Target, an endonuclease/exonuclease/phosphatase domain-containing protein from Pseudomonadota: MKIFYMNQGGGGHWGAVPYSEFDLVLLAESPKSAKSADLRDAKQGFALNWSGGNPLMSVQQKANLGRIISGITDLDVSAQQVRPLVTFKICGDDVRVVFVHLKSGNVRYATDALNAAVSAIIDKGQFGHQGTQKTLWIGDFNRANDSELIRRCDARVLFAGGGHHEWDLDRVYASGDWAGYKCTVEPQSFSGADHNHIGVGISIDRTG

Starting design, a 70-residue minibinder: MGLPLKKEDFEDIEKLIEKIEKEVPELFGKSADELGLEIEIKIDKEEVEVNVKKKGSKRPPTAVIFFRVD

In silico complex, binder last:
């Protein structure tokens, strides 16, 4: 399984995304005009765009694949988080993804939303197995404090980078028991990248 | 689940609608029922747009799903 993540910064980089190299594409700040024409040119099979009237987050699957994602939903854990906290399963339901675009310009709101998502994922099995469920936390975390994610989920930072003034707003964490899988994260080079918008490649491979 | 779509899927619009109405809720699983979601399907030449919204709402859709011919 290969995943590409990027914050698009309002859409200047849509056409430069290396869609053919990845099974799944996760875009924060996806352009409002992301539609079937863009999918045709990029050879994507479908896109699910979340918005409160503007598609800001996009989950896209490579064409000619069967369904590789399941149970896609908004965690809906904070009244002040206007963008969804998207979760779904991949790799035959072995891996959960939590895809975020946390509140910009308000560290407390971003932190409260992240902490609420941590509670929703691990407390009382609300969204699957607690503690041992292989979980990837992917997205634009803005300046949210991740101490609860690290402490409660024993999450490891696999990537931190991108964002304005190199504040490392784009992050990937892994939590849970990853026995039998290897997860690697690398920044991606592509045409039209700039220092504020870094593409991230995530590879998940079985080690058996 | 039969995503992506093929050109043949557009030859019978009634079957295409049935396919979309069956497969889109599966992307959301149980949360579609819990959220009271409904779908509105727009079919054009070689493309499908699905607007997901709360039942009975005339507000902009909560999510928009695009499908295209493979």
């Amino acid at each position: 399984m290969k995943i590409f993540y990027m914050n698009q910064g309002g859409g200047g980089h849509w056409g430069a995304v290396p869609y053919s190299e990845f099974d799944l594409v996760l875009l924060a700040e996806s352009p409002k005009s992301a539609k079937s024409a863009d999918l045709r040119d990029a050879k994507q099979g479908f896109a699910l765009n979340w918005s409160g009237g503007n598609p800001l987050m996009s989950v896209q699957q490579k064409a000619n694949l069967g369904r590789i994602i399941s149970g896609i939903t908004d965690l809906d854990v904070s009244a002040q988080q206007v963008r969804p906290l998207v979760t779904f399963k991949i790799c035959g339901d072995d891996v959960r993804v939590v895809f975020v675009h946390l509140k910009s310009g308000n560290v407390r709101y971003a932190t409260d939303a992240l902490n609420a998502a941590v509670s929703a994922i691990i407390d009382k099995g609300q969204f699957g197995h607690q503690g041992t469920q292989k979980t990837l936390w992917i997205g634009d975390f803005n300046r949210a404090n991740d101490s609860e994610l690290i402490r409660r989920c024993d999450a490891r930072v696999l990537f931190a980078g991108g964002g304005h003034h190199e504040w490392d707003l784009d992050r990937v964490y892994a939590s849970g028991d990853w026995a039998g899988y290897k997860c690697t994260v690398e920044p991606q080079s592509f045409s039209g990248a700039d220092h504020n918008h870094i593409g991230v490649g995530i590879s998940i491979d079985r080690t058996g | 689940m039969g995503l992506p779509l093929k050109k043949e899927d557009f030859e019978d619009i009634e079957k295409l609608i049935e396919k979309i109405e069956k497969e889109v809720p599966e992307l959301f699983g149980k949360s579609a029922d819990e959220l009271g979601l409904e779908i509105e399907i727009k079919i054009d030449k070689e493309e499908v747009e699905v607007n997901v919204k709360k039942k009975g709402s005339k507000r902009p859709p909560t999510a928009v799903i695009f499908f295209r011919v493979d």

Every structure and every effect on binding below was predicted by computer, and none was measured.

Step 1 was M1->W, in the loop at the binder's N-terminus. The starting design, which served as the reference, could not be placed reliably on the target, so M1 had no assignable contacts. As a result of the swap, predicted affinity was neither gained nor lost. W1 lay against target G45 and made backbone hydrogen bonds with target Q61 and I69, but these contacts brought no evident advantage, and the swap was not kept.

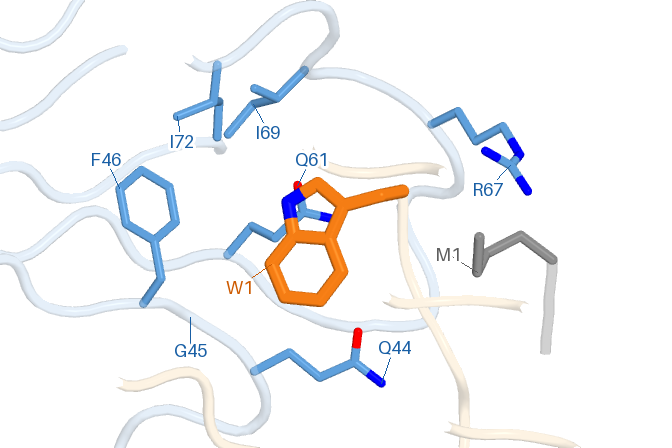
M1->W near target G45, Q61 and I69, with the old binder overlaid on the new pose, the old side chain gray, the new one orange and target residues blue. Only one of the repeated predictions is pictured each time, with dashes for its possible hydrogen bonds; only those that persist from model to model count as bonds in the text.

Step 2 made N51->K in binder strand 2, where the asparagine had no defined partner. Computationally, the binder carrying it bound comparably to the reference. The longer, positively charged side chain left the placement just as uncertain and was dropped.

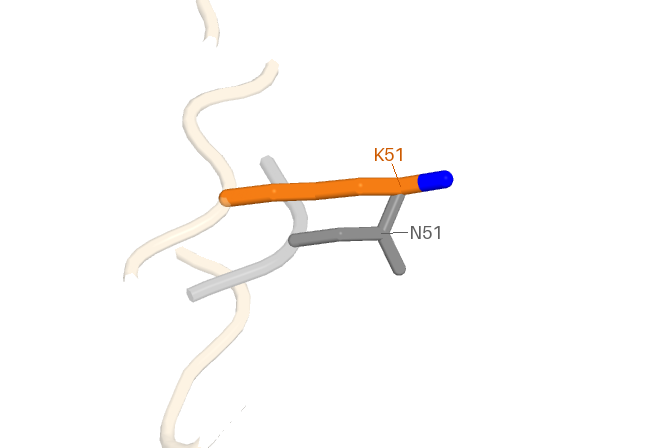
N51->K, with no target residue near enough to be drawn.

Step 3 tried E46->D, also in strand 2 and also without known contacts beforehand. Note on this swap: predicted binding stayed put. Shortening the side chain while preserving its charge produced no settled pose, and the binder kept E46.

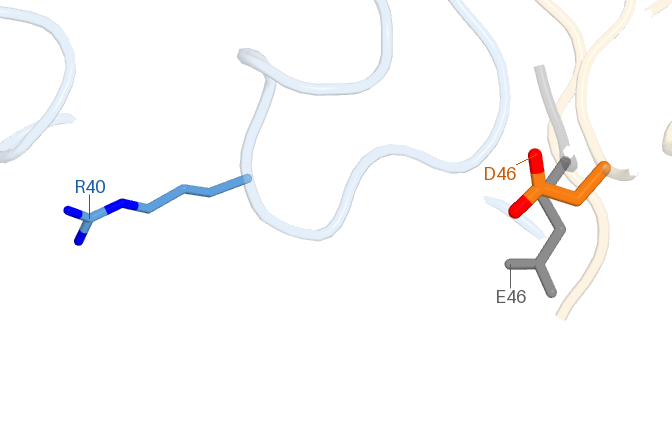
E46->D, shown with target R40.

Step 4 was F67->V in binder strand 3, where nothing could yet be said about what the ring touched. The swap had no appreciable effect on modelled binding. V67 only grazed target K43 and Q44, probably too little contact to matter, and the reference was unchanged.

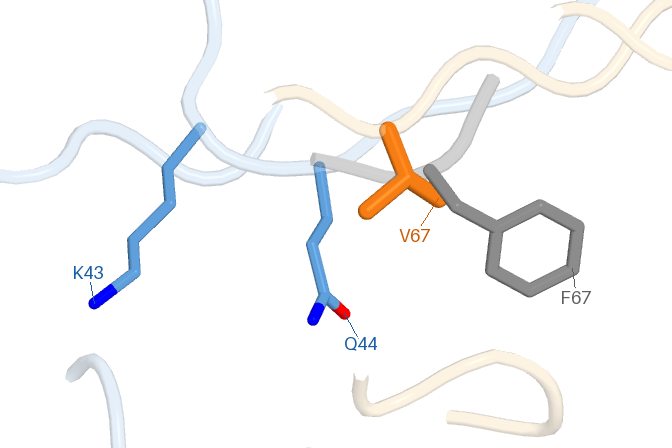
F67->V beside target K43 and Q44, with the old binder overlaid on the new pose.

Step 5 put L3->M into the binder's N-terminal loop, replacing a leucine with no established partner. Predicted affinity neither rose nor fell as a result. Trading one hydrophobic side chain for a more flexible one gave no dependable placement, so L3 stayed.

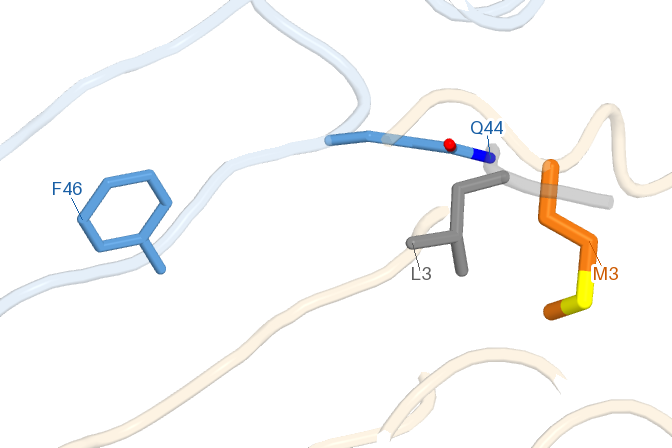
L3->M, shown with target Q44 and F46.

Step 6 combined L3->K/P4->R/F66->I, the first two in that loop and the third in strand 3. None of the old residues had assignable contacts. Computationally, this binder compared unfavorably with the reference and was discarded. It too lacked a reliable pose, so contacts could not explain the decline, and the added charges could not be separated from the loss of the leucine, proline and aromatic ring.

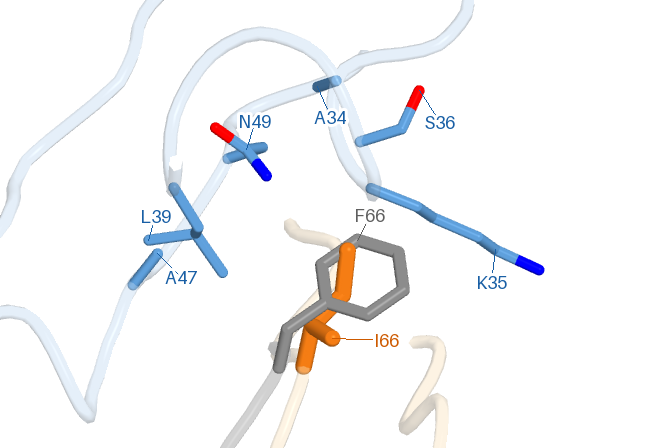
F66->I among target A34, K35, S36, L39, A47 and N49.

Step 7 was D70->L at the binder's C-terminus, where the aspartate had no known partner. Note on the swap: expected binding held level. L70 rested on target A63, but a small hydrophobic contact at a chain end apparently added little, and it was not carried forward.

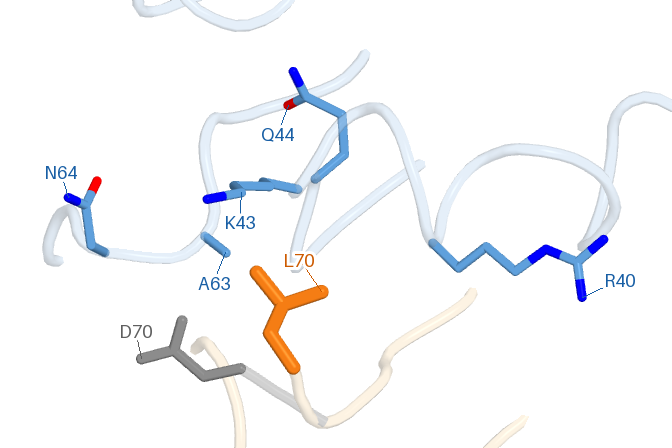
D70->L, shown with target R40, K43, Q44, A63 and N64.

Step 8 made K30->G/T62->V/A63->T, the first in a binder loop and the other two in strand 3, again with no prior contacts to go on. The set improved predicted binding greatly and became the reference. Binder V62 packed against target L48 and W50, and binder T63 formed a backbone-to-backbone hydrogen bond with target N49, while G30 had no lasting contact. Valine has roughly the shape of threonine with a methyl in place of the hydroxyl, which plausibly suited this hydrophobic patch. Threonine favors strands more than alanine does and may have helped strand 3 pair with the target's strand. The swaps arrived together, so none could be credited alone.

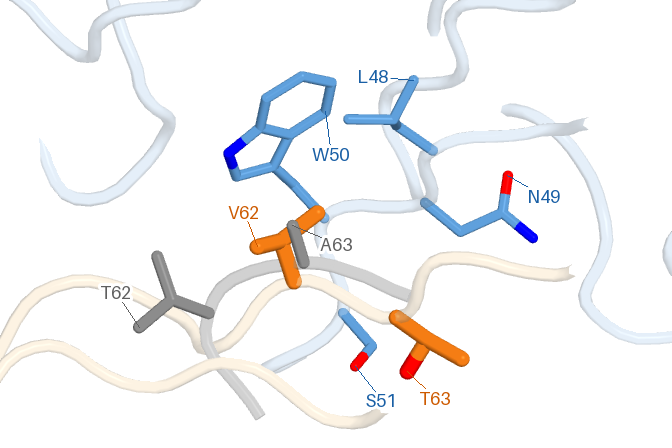
T62->V/A63->T along target L48, N49, W50 and S51, with the old binder overlaid on the new pose.

Step 9 tried L27->Y in binder helix 2. The leucine sat against target F46 and R67, and its backbone hydrogen-bonded to that of target G71 and I72. As a result of the swap, computed affinity was essentially unchanged. Y27 kept those contacts and also reached target I69 and I72, and elsewhere binder E46 gained a salt bridge to target R40. Leucine seemed to fill this site adequately already, and it was retained.

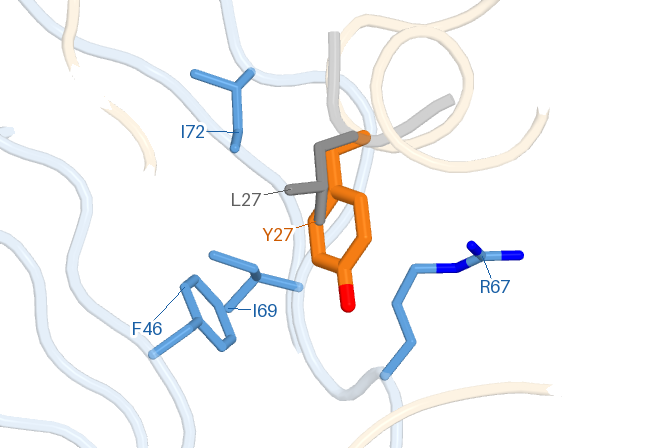
L27->Y among target F46, R67, I69 and I72.

Step 10 was T63->N, at the strand 3 residue whose backbone paired with target N49. Computationally, this binder bound about as well as the reference. N63 preserved the pairing and added a side-chain hydrogen bond to N49. Binder P4 also met target G45, and binder E46 again bridged to target R40. The backbone bond shared by both variants probably mattered more than an extra polar contact that had to compete with water. T63 stayed.

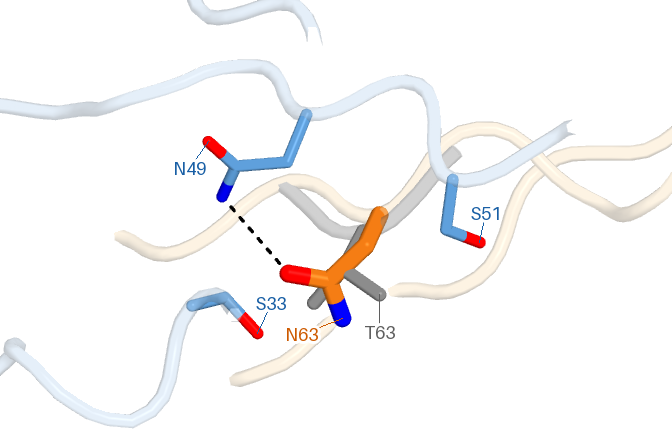
T63->N, shown with target S33, N49 and S51.

Step 11 made L3->V in the N-terminal loop, where the leucine now leaned on target F46. Note on L3->V: modelled binding stayed where it was. The shorter valine had no persistent contact, while the salt bridge from binder E46 to target R40 appeared here too. Either the leucine's contact was minor or its loss was offset, and the swap was not adopted.

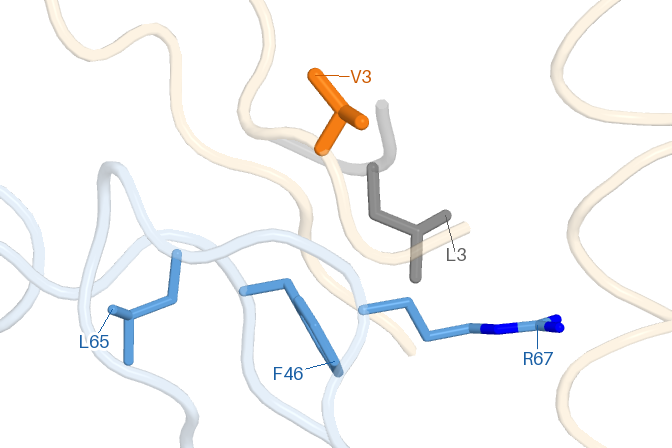
L3->V, shown with target F46, L65 and R67.

Step 12 combined I13->E/P25->L/E46->G. Binder I13 and P25, in helix 2, had no regular contact with the target, and E46, in strand 2, lay against target R40. The set strengthened predicted binding and became the reference. E13 and L25 remained off the interface and G46 only brushed R40, but binder E26 now packed against target R67. Proline lacks the backbone NH used in helical hydrogen bonds, so replacing it may have let the neighboring E26 settle. No variant isolated that swap, however, and the contacts of the swapped residues did not explain the gain.

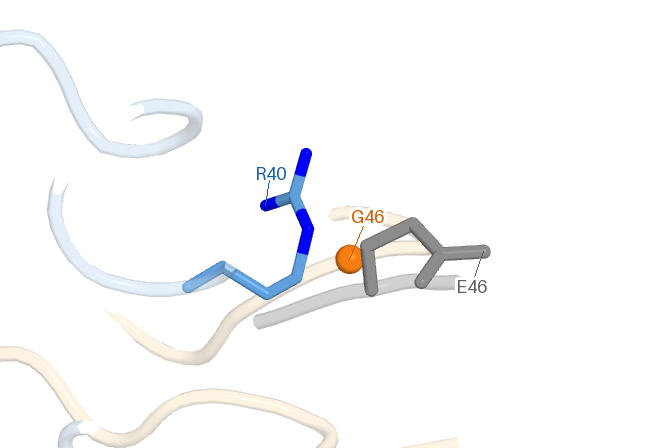
E46->G, shown with target R40.

Step 13 was G36->E in binder strand 1, where the glycine made no sustained contact. As a result, predicted affinity was gained, and this design became the reference. E36 did not engage the target either. Elsewhere, binder M1 came to rest on target G66 and binder K45 gained a backbone hydrogen bond to target R40, while binder R59 lost its hydrogen bond to the backbone of target V82. The effect was presumably indirect, perhaps because replacing a flexible glycine steadied the strand.

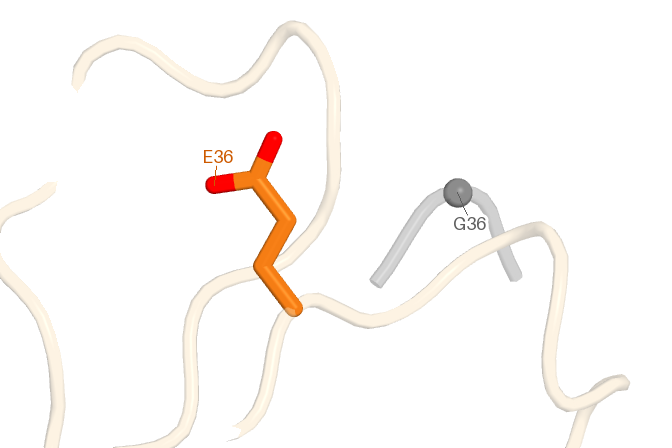
G36->E, with the old binder overlaid on the new pose and no target residue near enough to be drawn.

Step 14 tried E23->Y in helix 2, where the glutamate formed a salt bridge with target R67. Computationally, the binder carrying it bound less well than the reference. Y23 packed against target F46 and R67, but the salt bridge was gone, binder M1 left target G66, and binder L27 lost its contact with R67. A bulky neutral ring apparently could not replace the charge pairing and may have displaced nearby contacts. E23 was kept.

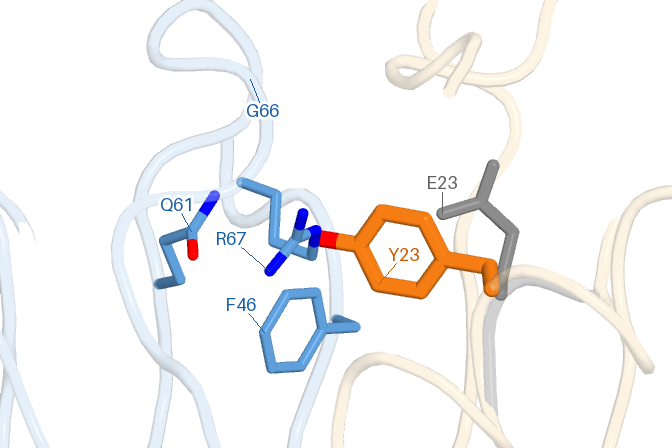
E23->Y among target F46, Q61, G66 and R67.

Step 15 made R59->N in the binder loop before strand 3. The arginine lay along target D74, L75, D76 and Q81, with a salt bridge to D74 and a hydrogen bond to the backbone of Q81. The swap weakened predicted binding. N59 touched and hydrogen-bonded to D74 alone, likely because it had neither the length to span this acidic loop nor the charge to complement it. R59 was kept.

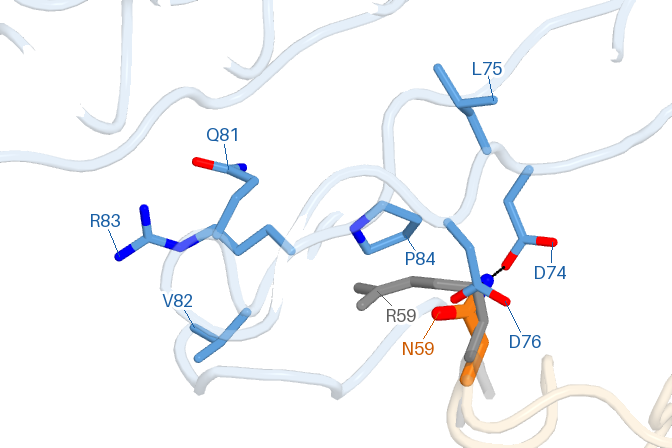
R59->N, shown with target D74, L75, D76 and Q81 through P84.

The best design overall was the reference from step 13, which carried I13->E/P25->L/K30->G/G36->E/E46->G/T62->V/A63->T. It was predicted to bind far better than the start, with a confidently modelled interface.

Final design: MGLPLKKEDFEDEEKLIEKIEKEVLELFGGSADELELEIEIKIDKGEVEVNVKKKGSKRPPVTVIFFRVD

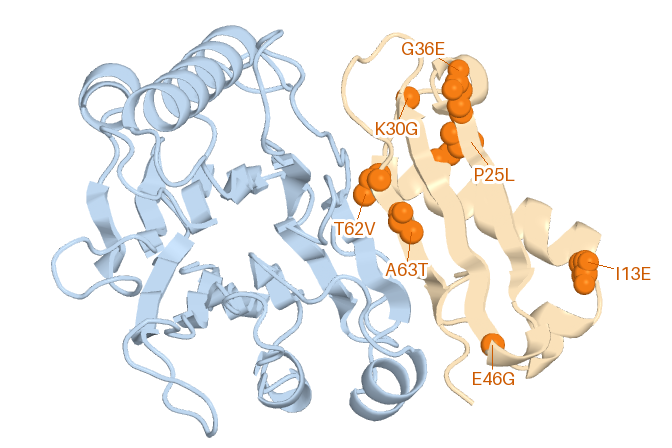
The whole final complex, with the target pale blue, the binder pale orange and side chains that differ from the start as orange spheres.

Taken together, the predictions favored a binder that laid a strand along target G45 to W50. Binder T63, I65 and F67 paired through their backbones with target N49, A47 and G45, respectively. Hydrophobic side chains accompanied that pairing: V62 on target L48 and W50, V64 on L48, F66 on F46, and F67 across target S36, L39 and Q44 to A47. Position 63 accepted threonine or asparagine. Binder L27 and F28 extended the hydrophobic cover over target F46, L48, I69 and I72, with leucine and tyrosine serving about equally at position 27.

Around this core, the predictions favored complementary charges: glutamates at binder 23 and 26 facing target R67, and a long, positive side chain at binder 59 reaching target D74 and its loop. The swaps to avoid were those that traded a salt bridge at 23 or 59 for a neutral residue, even one that offered new packing or a hydrogen bond. Extra contacts alone often brought no predicted gain, whereas replacing a strand glycine away from the interface did, which suggested that support for the binder's own fold also counted.